User: The target is an MD-2-related lipid-recognition domain-containing protein from Rhipicephalinae.

Target sequence: MFPQFYTGGDFKEVRVNPCTQLPCNFERGKSVGIEVDFTPEANFDRLQATFKGELTPGTWLPLPGFKKNACAKSGLECPLEAGKQYTFSKQISVLPSFPTLEIKAEVRLKAGNGTTIFCFYVPVKIV

Starting nanobody, numbered sequentially: QVQLVESGGGLVQPGGSLRLSCAASGFTSSSFAMGWFRQDPGKEREFVAALLWSSGSAAYADSVKGRFTISRDNAKNTLYLQMNNPKPEDTAVYYCARSVFNAISTLSEYYQYWGQGTQVTVSS

Predicted structure:
């Protein structure tokens, strides 16, 4: 999946803040910003975003409290227009109760018609 | 669209020097990592060096530290690898690579854009 182009579009840049080396350190009790620059290849509406961690091989769990509606508070205005560049933006709260793990985090944006617009992994170390 | 074109490869003597260039086009920001990997026939690509484009901050494989220097020229959109005191084990095809991440990785799977490669041969 990573870094993979999907039928819904092409993504150009992923900014994880703070992070200058992979895996990214996600510090418990703090927030991490994720931004994705992308260009959809079609018009899309009813956007849903997911953020999941792979705790053991094949076992993916969603981030508690993460809001799926990406048409709000994500830097996007729905509907998306084909060929126009957008920046998806979310803050990720790293709860103090999270275990110390080194995992892959999946970031996915889907349209209401079921098309995956982008999907990628971020290698993460919870500290 | 991002395009990467390597040049500057060739034959070099041990103890000499060679400078590789990677002309880049098609990107609209400076928030990415870019670097060099190398590959022998039948082997996996090996990390050589990478930098963050915006700051110039760099990381190197242990095997090349102190001998190779990665740099960039922002005005020319060109990445460089200065190869000083090359050894026969540095013989490989060298690839320029760019990541969508503004973070350095030593793993080739985190680089989305690749050049065609340039051959470097270090003679006996």
């Amino acid at each position: 999946m990573f870094p993979q182009f999907y039928t819904g579009g092409d993504f150009k840049e992923v900014r994880v803040n703070p992070c200058t080396q992979l895996p990214c350190n996600f510090e418990r009790g703090k927030s991490v910003g994720i931004e994705v620059d992308f260009t959809p290849e079609a018009n899309f509406d009813r956007l849903q975003a997911t953020f999941k961690g792979e705790l053991t091989p094949g076992t993916w769990l969603p981030l508690p409290g993460f809001k799926k509606n990406a048409c709000a508070k994500s830097g996007l205005e729905c509907p998306l227009e084909a060929g126009k560049q957008y920046t998806f933006s979310k803050q990720i709260s790293v709860l103090p109760s999270f275990p110390t793990l080194e995992i892959k985090a999946e970031v996915r944006l889907k349209a209401g018609n079921g098309t995956t617009i982008f999907c990628f992994y971020v290698p993460v170390k919870i500290v | 669209q991002v395009q990467l074109v390597e040049s500057g490869g060739g034959l070099v003597q041990p103890g000499g020097s060679l400078r590789l260039s990677c002309a880049a086009s098609g990107f609209t920001s400076s928030s990415f990592a870019m670097g060099w990997f190398r590959q022998d026939p039948g082997k996996e690509r090996e990390f050589v060096a990478a930098l963050l484009w915006s700051s110039g901050s760099a990381a190197y494989a242990d095997s090349v530290k102190g001998r190779f220097t990665i740099s960039r020229d922002n005005a020319k959109n060109t990445l460089y690898l200065q190869m000083n005191n090359p050894k026969p084990e540095d013989t490989a095809v060298y690839y320029c690579a760019r990541s969508v991440f503004n973070a350095i990785s030593t793993l080739s799977e985190y680089y989305q854009y690749w050049g065609q490669g340039t051959q470097v041969t270090v003679s006996s």

Model: Every structure and outcome here comes from computational prediction, not from an assay.

User: What does L52W/Y110L do to the nanobody?

Model: Binder Leu52 rests on target Thr20, and binder Tyr110 on target Phe2, Leu22 and Pro123. Predicted affinity falls sharply, so the starting design remains the current lead. Both replacements keep those partners, but binder Ser31 shifts from target Arg15 to Glu13, and binder Arg98 loses its salt bridge to that glutamate. Neither mutation can be blamed alone.

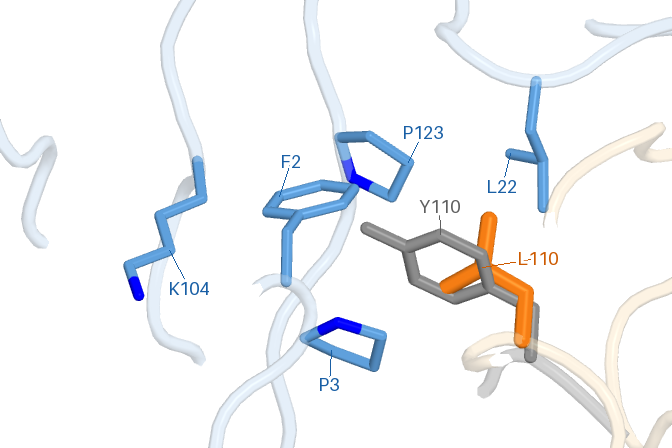
Y110L near target Phe2, Leu22 and Pro123, with the old side chain gray, the new one orange and target residues blue. Here and below, any dashes link polar atoms that lie close in one sampled model; the text goes by what most predictions agree on, which may be fewer bonds.

User: What about S29L?

Model: Ser29, in CDR1, hydrogen-bonds to target Glu13. The mutation is predicted to be neutral and is not kept. Leucine finds no stable partner and the Arg98 salt bridge disappears, but new hydrogen bonds may compensate, from binder Ser31 to target Glu13 and from binder Arg98 to the target Lys12 backbone.

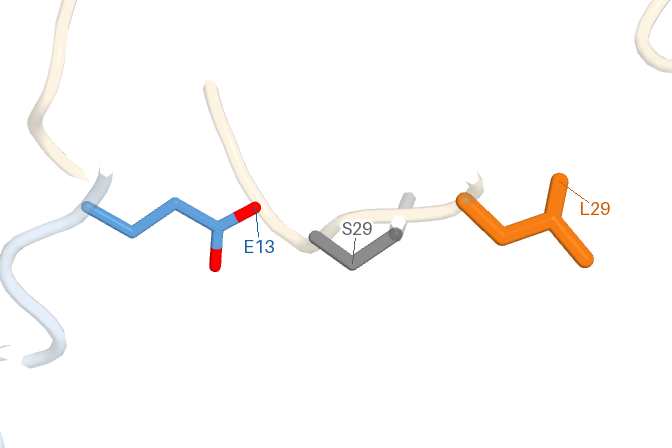
S29L beside target Glu13.

User: How does F101W/S105H fare?

Model: In CDR3, Phe101 contacts target Phe2, Val14, Leu22 and Val122, while Ser105 touches that same Leu22. Predicted binding is much weaker, and the nanobody cannot be placed reliably. Two larger side chains may crowd this hydrophobic patch.

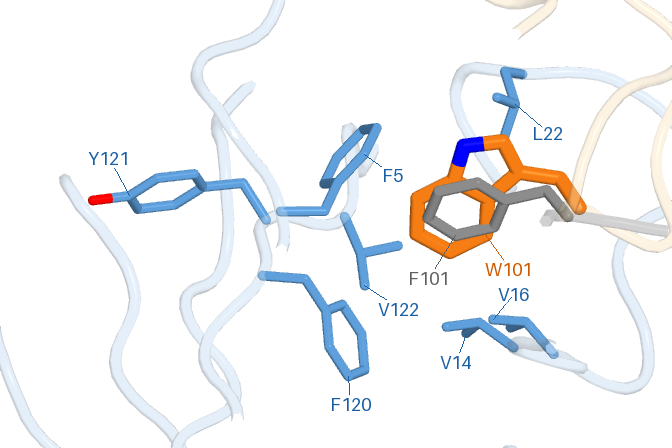
F101W among target Val14, Leu22, Phe120 and Val122.

User: And F101M/A103L?

Model: This step changes Phe101 together with binder Ala103, which nestles against target Cys19, Thr20, Gln21 and Leu22. The modelled interface deteriorates badly, leaving no trustworthy arrangement. Leucine might be too long for that loop, though its effect cannot be separated from methionine's.

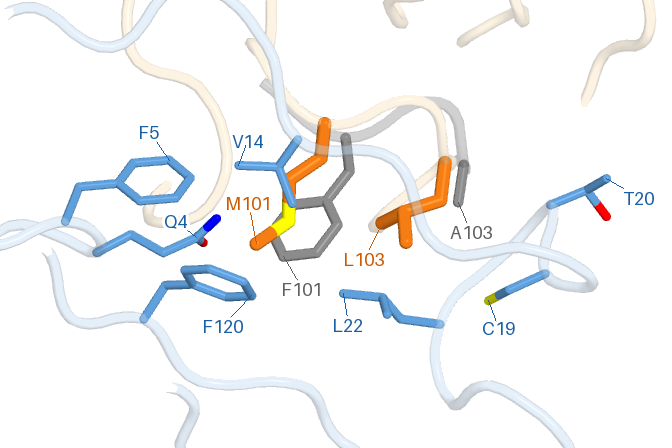
F101M/A103L with target Val14, Cys19, Thr20 and Leu22.

User: What happens with F32W?

Model: Binder Phe32 only grazes target Glu13. Predicted affinity is essentially unchanged, and the current lead stays. Tryptophan lies against Glu13 and hydrogen-bonds to it, while binder Arg98 bonds to the target Lys12 backbone. These added contacts bring no evident gain.

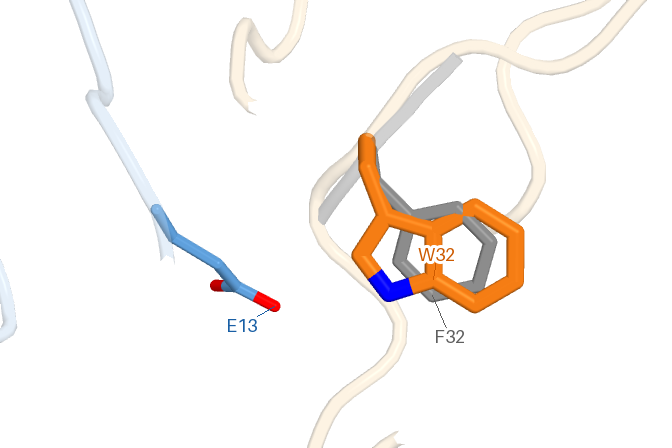
F32W next to target Glu13.

User: What about S31T/F101Y?

Model: Binder Ser31 touches target Arg15, and binder Phe101 sits on the hydrophobic patch around target Val14. The pair is predicted to be neutral and is not carried forward. Thr31 keeps its contact and adds a hydrogen bond to target Glu13. Tyr101 retains target Val14 and Leu22, loses Phe2 and Val122, and bonds to the Tyr121 backbone. Polar gains may offset lost packing.

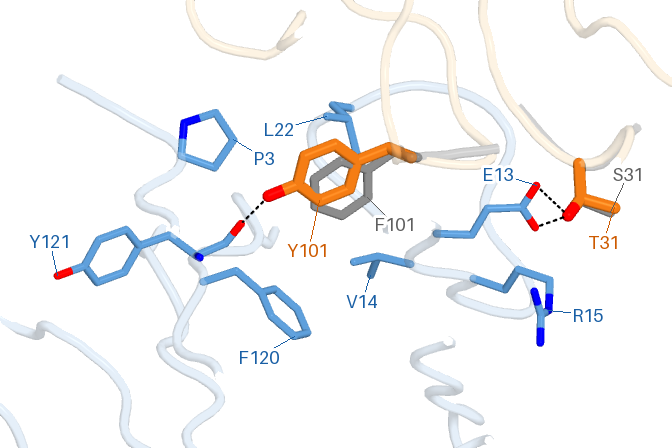
S31T/F101Y with target Glu13, Val14, Arg15, Leu22 and Tyr121.

User: And Y113L?

Model: Binder Tyr113 brushes target Phe11. Predicted binding holds about level, so the current lead stands. Leucine makes no lasting target contact, suggesting that the ring contributes little.

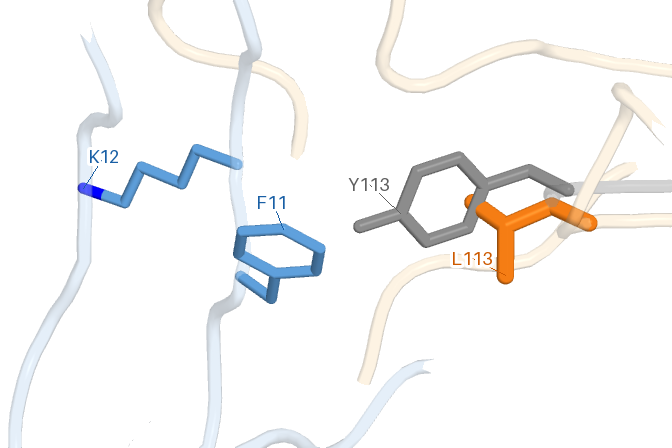
Y113L near target Phe11 and Lys12.

User: What does L52W/S105Y do?

Model: Binder Leu52 and Ser105 lean on target Thr20 and Leu22, respectively. This step is predicted to diminish binding greatly. No dependable complex emerges, perhaps because one or both aromatic replacements are too bulky beside the target loop.

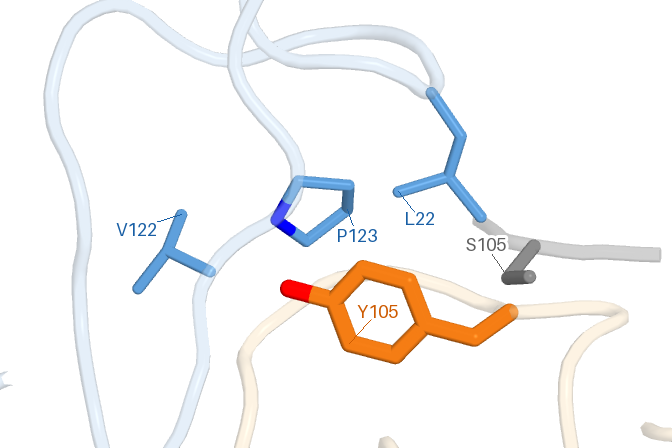
S105Y with target Leu22, Val122 and Pro123.

User: How about A103N/Y113M?

Model: Binder Ala103 fits against the target's Cys19 to Leu22 loop, while binder Tyr113 scarcely reaches target Phe11. Predicted affinity falls steeply, and the binding position becomes uncertain. Since position 113 tolerates leucine, suspicion falls on Asn103, whose polar amide may suit this spot poorly.

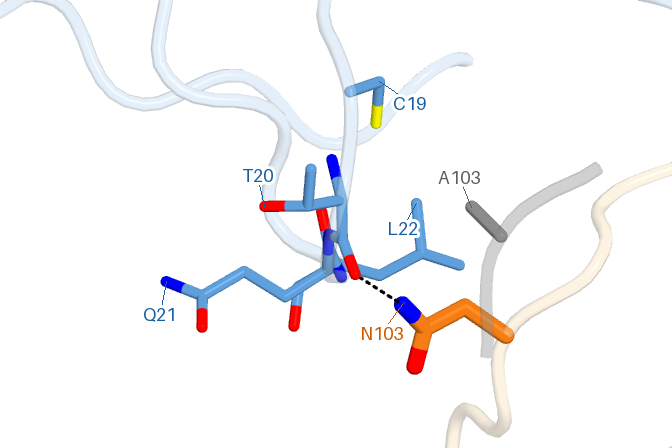
A103N against target Cys19, Thr20, Gln21 and Leu22.

User: What happens with V100I?

Model: Binder Val100 touches target Phe11 and Lys12 and forms a backbone hydrogen bond with Val14. The mutation is predicted to be deleterious. Isoleucine keeps these contacts and adds packing against target Phe5 and Val14, but binder Asn102 loses its own backbone bond to Val14. The extra carbon may disturb CDR3's pairing with the target strand.

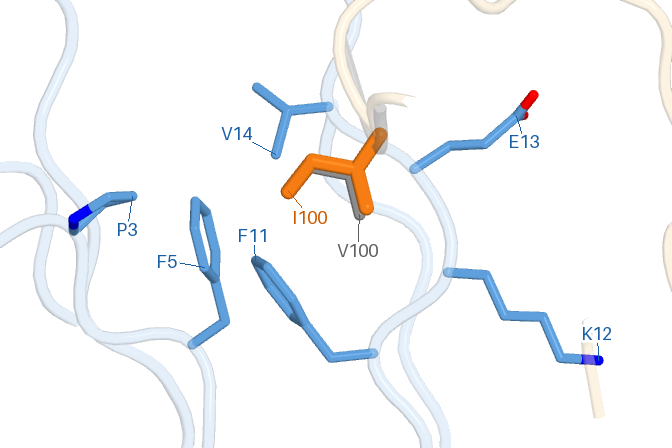
V100I among target Phe5, Phe11, Lys12 and Val14.

User: And A103V?

Model: Binder Ala103 offers only a methyl side chain to target Cys19, Thr20, Gln21 and Leu22. Predicted affinity rises, and this variant becomes the current lead. Valine meets the same residues, while binder Asn102 gains contact with target Arg15 and hydrogen bonds to Asn17 and the Val16 backbone. The binder's Arg98 salt bridge is lost, and its Phe101 leaves target Leu22 and Val122. A compact, branched side chain probably fills the space better and settles its neighbor against the strand.

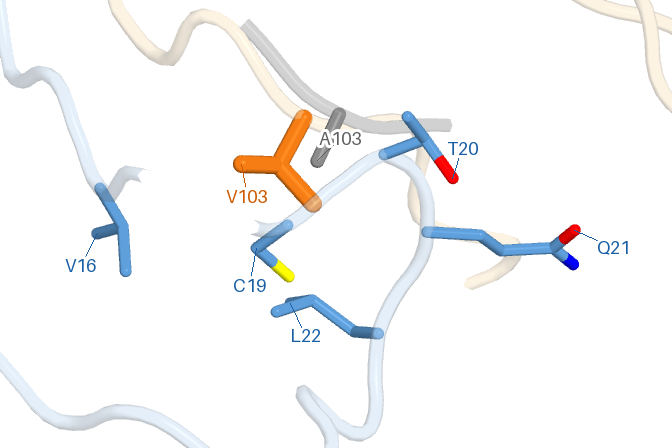
A103V with target Val16 and Cys19 through Leu22.

User: What does S31G/S105D do on that background?

Model: Binder Ser31 contacts target Arg15, and binder Ser105 contacts target Leu22. Predicted binding is far weaker, with no reliable placement. Aspartate may put an unwelcome charge beside leucine, or glycine may loosen CDR1.

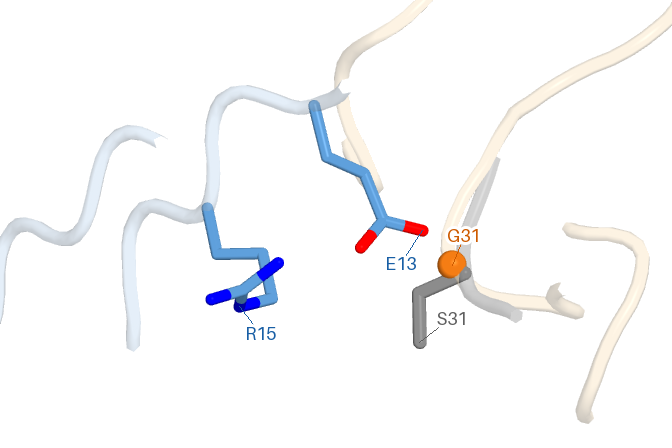
S31G near target Glu13 and Arg15, with the variant overlaid on the earlier design's pose.

User: How does N102F/L107M fare?

Model: Binder Asn102 hydrogen-bonds to target Val14, Val16 and Asn17 and touches Arg15, whereas binder Leu107 has no consistent partner. The modelled interface deteriorates severely, and its contacts cannot be read with confidence. Phenylalanine cannot make the amide's hydrogen bonds, so it is the likelier cause, although this step does not isolate it.

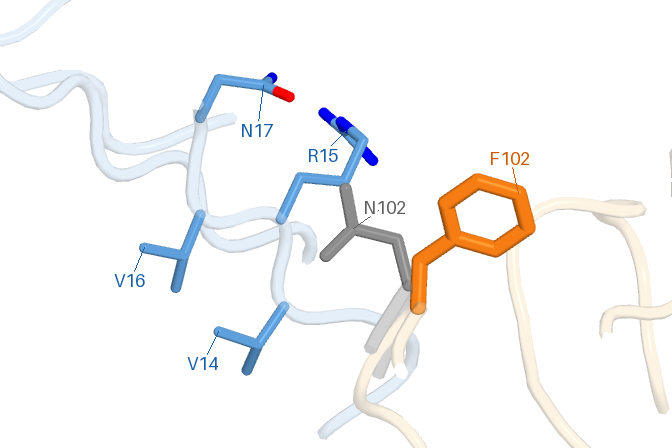
N102F beside target Val14, Arg15, Val16 and Asn17.

User: What about S31N/F101L?

Model: In the current lead, Ser31 touches target Arg15, and binder Phe101 lies against target Val14 and Phe120. The pair is predicted to boost binding, and both mutations join A103V. Asn31 keeps the Arg15 contact while also touching and hydrogen-bonding to target Glu13. Leu101 retains only target Val14. The amide may span the two charged residues better, or leucine may fit more easily, so the credit belongs to the pair.

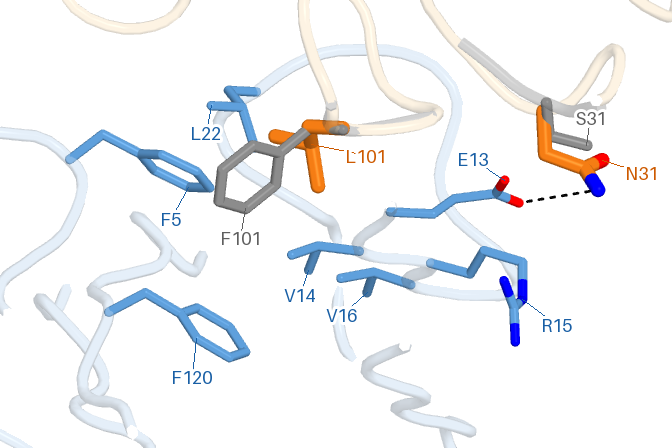
S31N/F101L with target Glu13, Val14, Arg15 and Phe120.

User: And N102R?

Model: Binder Asn102 still engages the target strand from Val14 to Asn17. The mutation is predicted to be strongly deleterious, and no credible complex results. Arginine is probably too long to reproduce the amide's bonds, and target Arg15 may repel its charge.

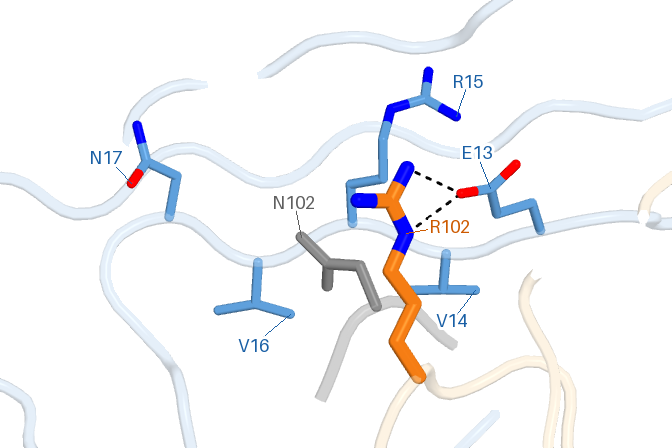
N102R along target Glu13 through Asn17.

User: What does T106N/Y110M do?

Model: Binder Thr106 skims target Gln21, and binder Tyr110 covers target Leu22 and Pro123. Predicted affinity falls a long way, leaving the current lead in place. Asn106 has no stable contact, and Met110 keeps both partners. Binder Gln112 gains target Phe5, while binder Val100 loses target Lys12. These small shifts do not explain the drop, though an aromatic ring may suit the proline better.

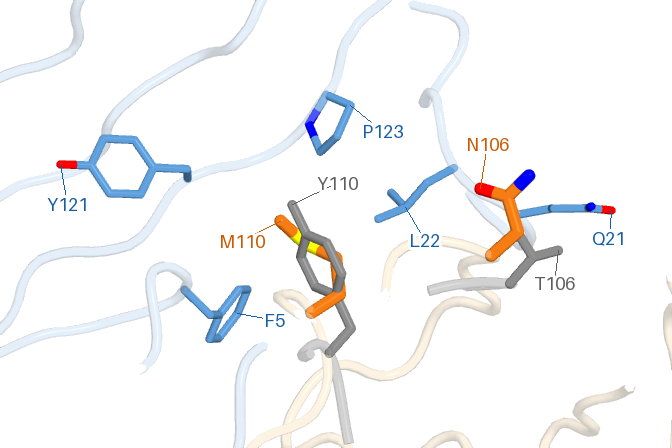
T106N/Y110M near target Gln21, Leu22 and Pro123.

User: Which design comes out best overall?

Model: The nanobody carrying S31N/F101L/A103V, whose interface is confidently modelled and whose predicted binding is much stronger than the starting design's.

Its sequence: QVQLVESGGGLVQPGGSLRLSCAASGFTSSNFAMGWFRQDPGKEREFVAALLWSSGSAAYADSVKGRFTISRDNAKNTLYLQMNNPKPEDTAVYYCARSVLNVISTLSEYYQYWGQGTQVTVSS

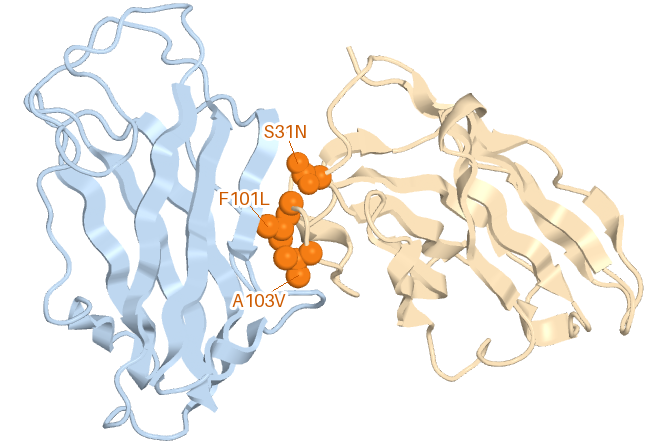
The whole final complex, with the target pale blue, the binder pale orange and the S31N/F101L/A103V side chains as orange spheres.

User: What does this target want from a binder?

Model: The predictions favor a CDR3 that pairs backbone to backbone with the target, through binder Val100 and Asn102 at target Val14, and binder Ile104 at target Thr20 and Leu22. On the binder, they prefer valine to isoleucine at 100, asparagine's short amide at 102, and compact, hydrophobic valine at 103. Binder Asn31, facing target Glu13 and Arg15, is favored together with Leu101, so position 101 need not be aromatic. The binder's Arg98 salt bridge appears dispensable.

They disfavor arginine at 102. With less certainty, because the mutations come in pairs, they also argue against phenylalanine at 102, leucine or asparagine at 103, bulky or charged residues at 105, tryptophan at 52 or 101, and removing the Tyr110 ring. A close fit that preserves the backbone pairing seems to matter more than extra contacts.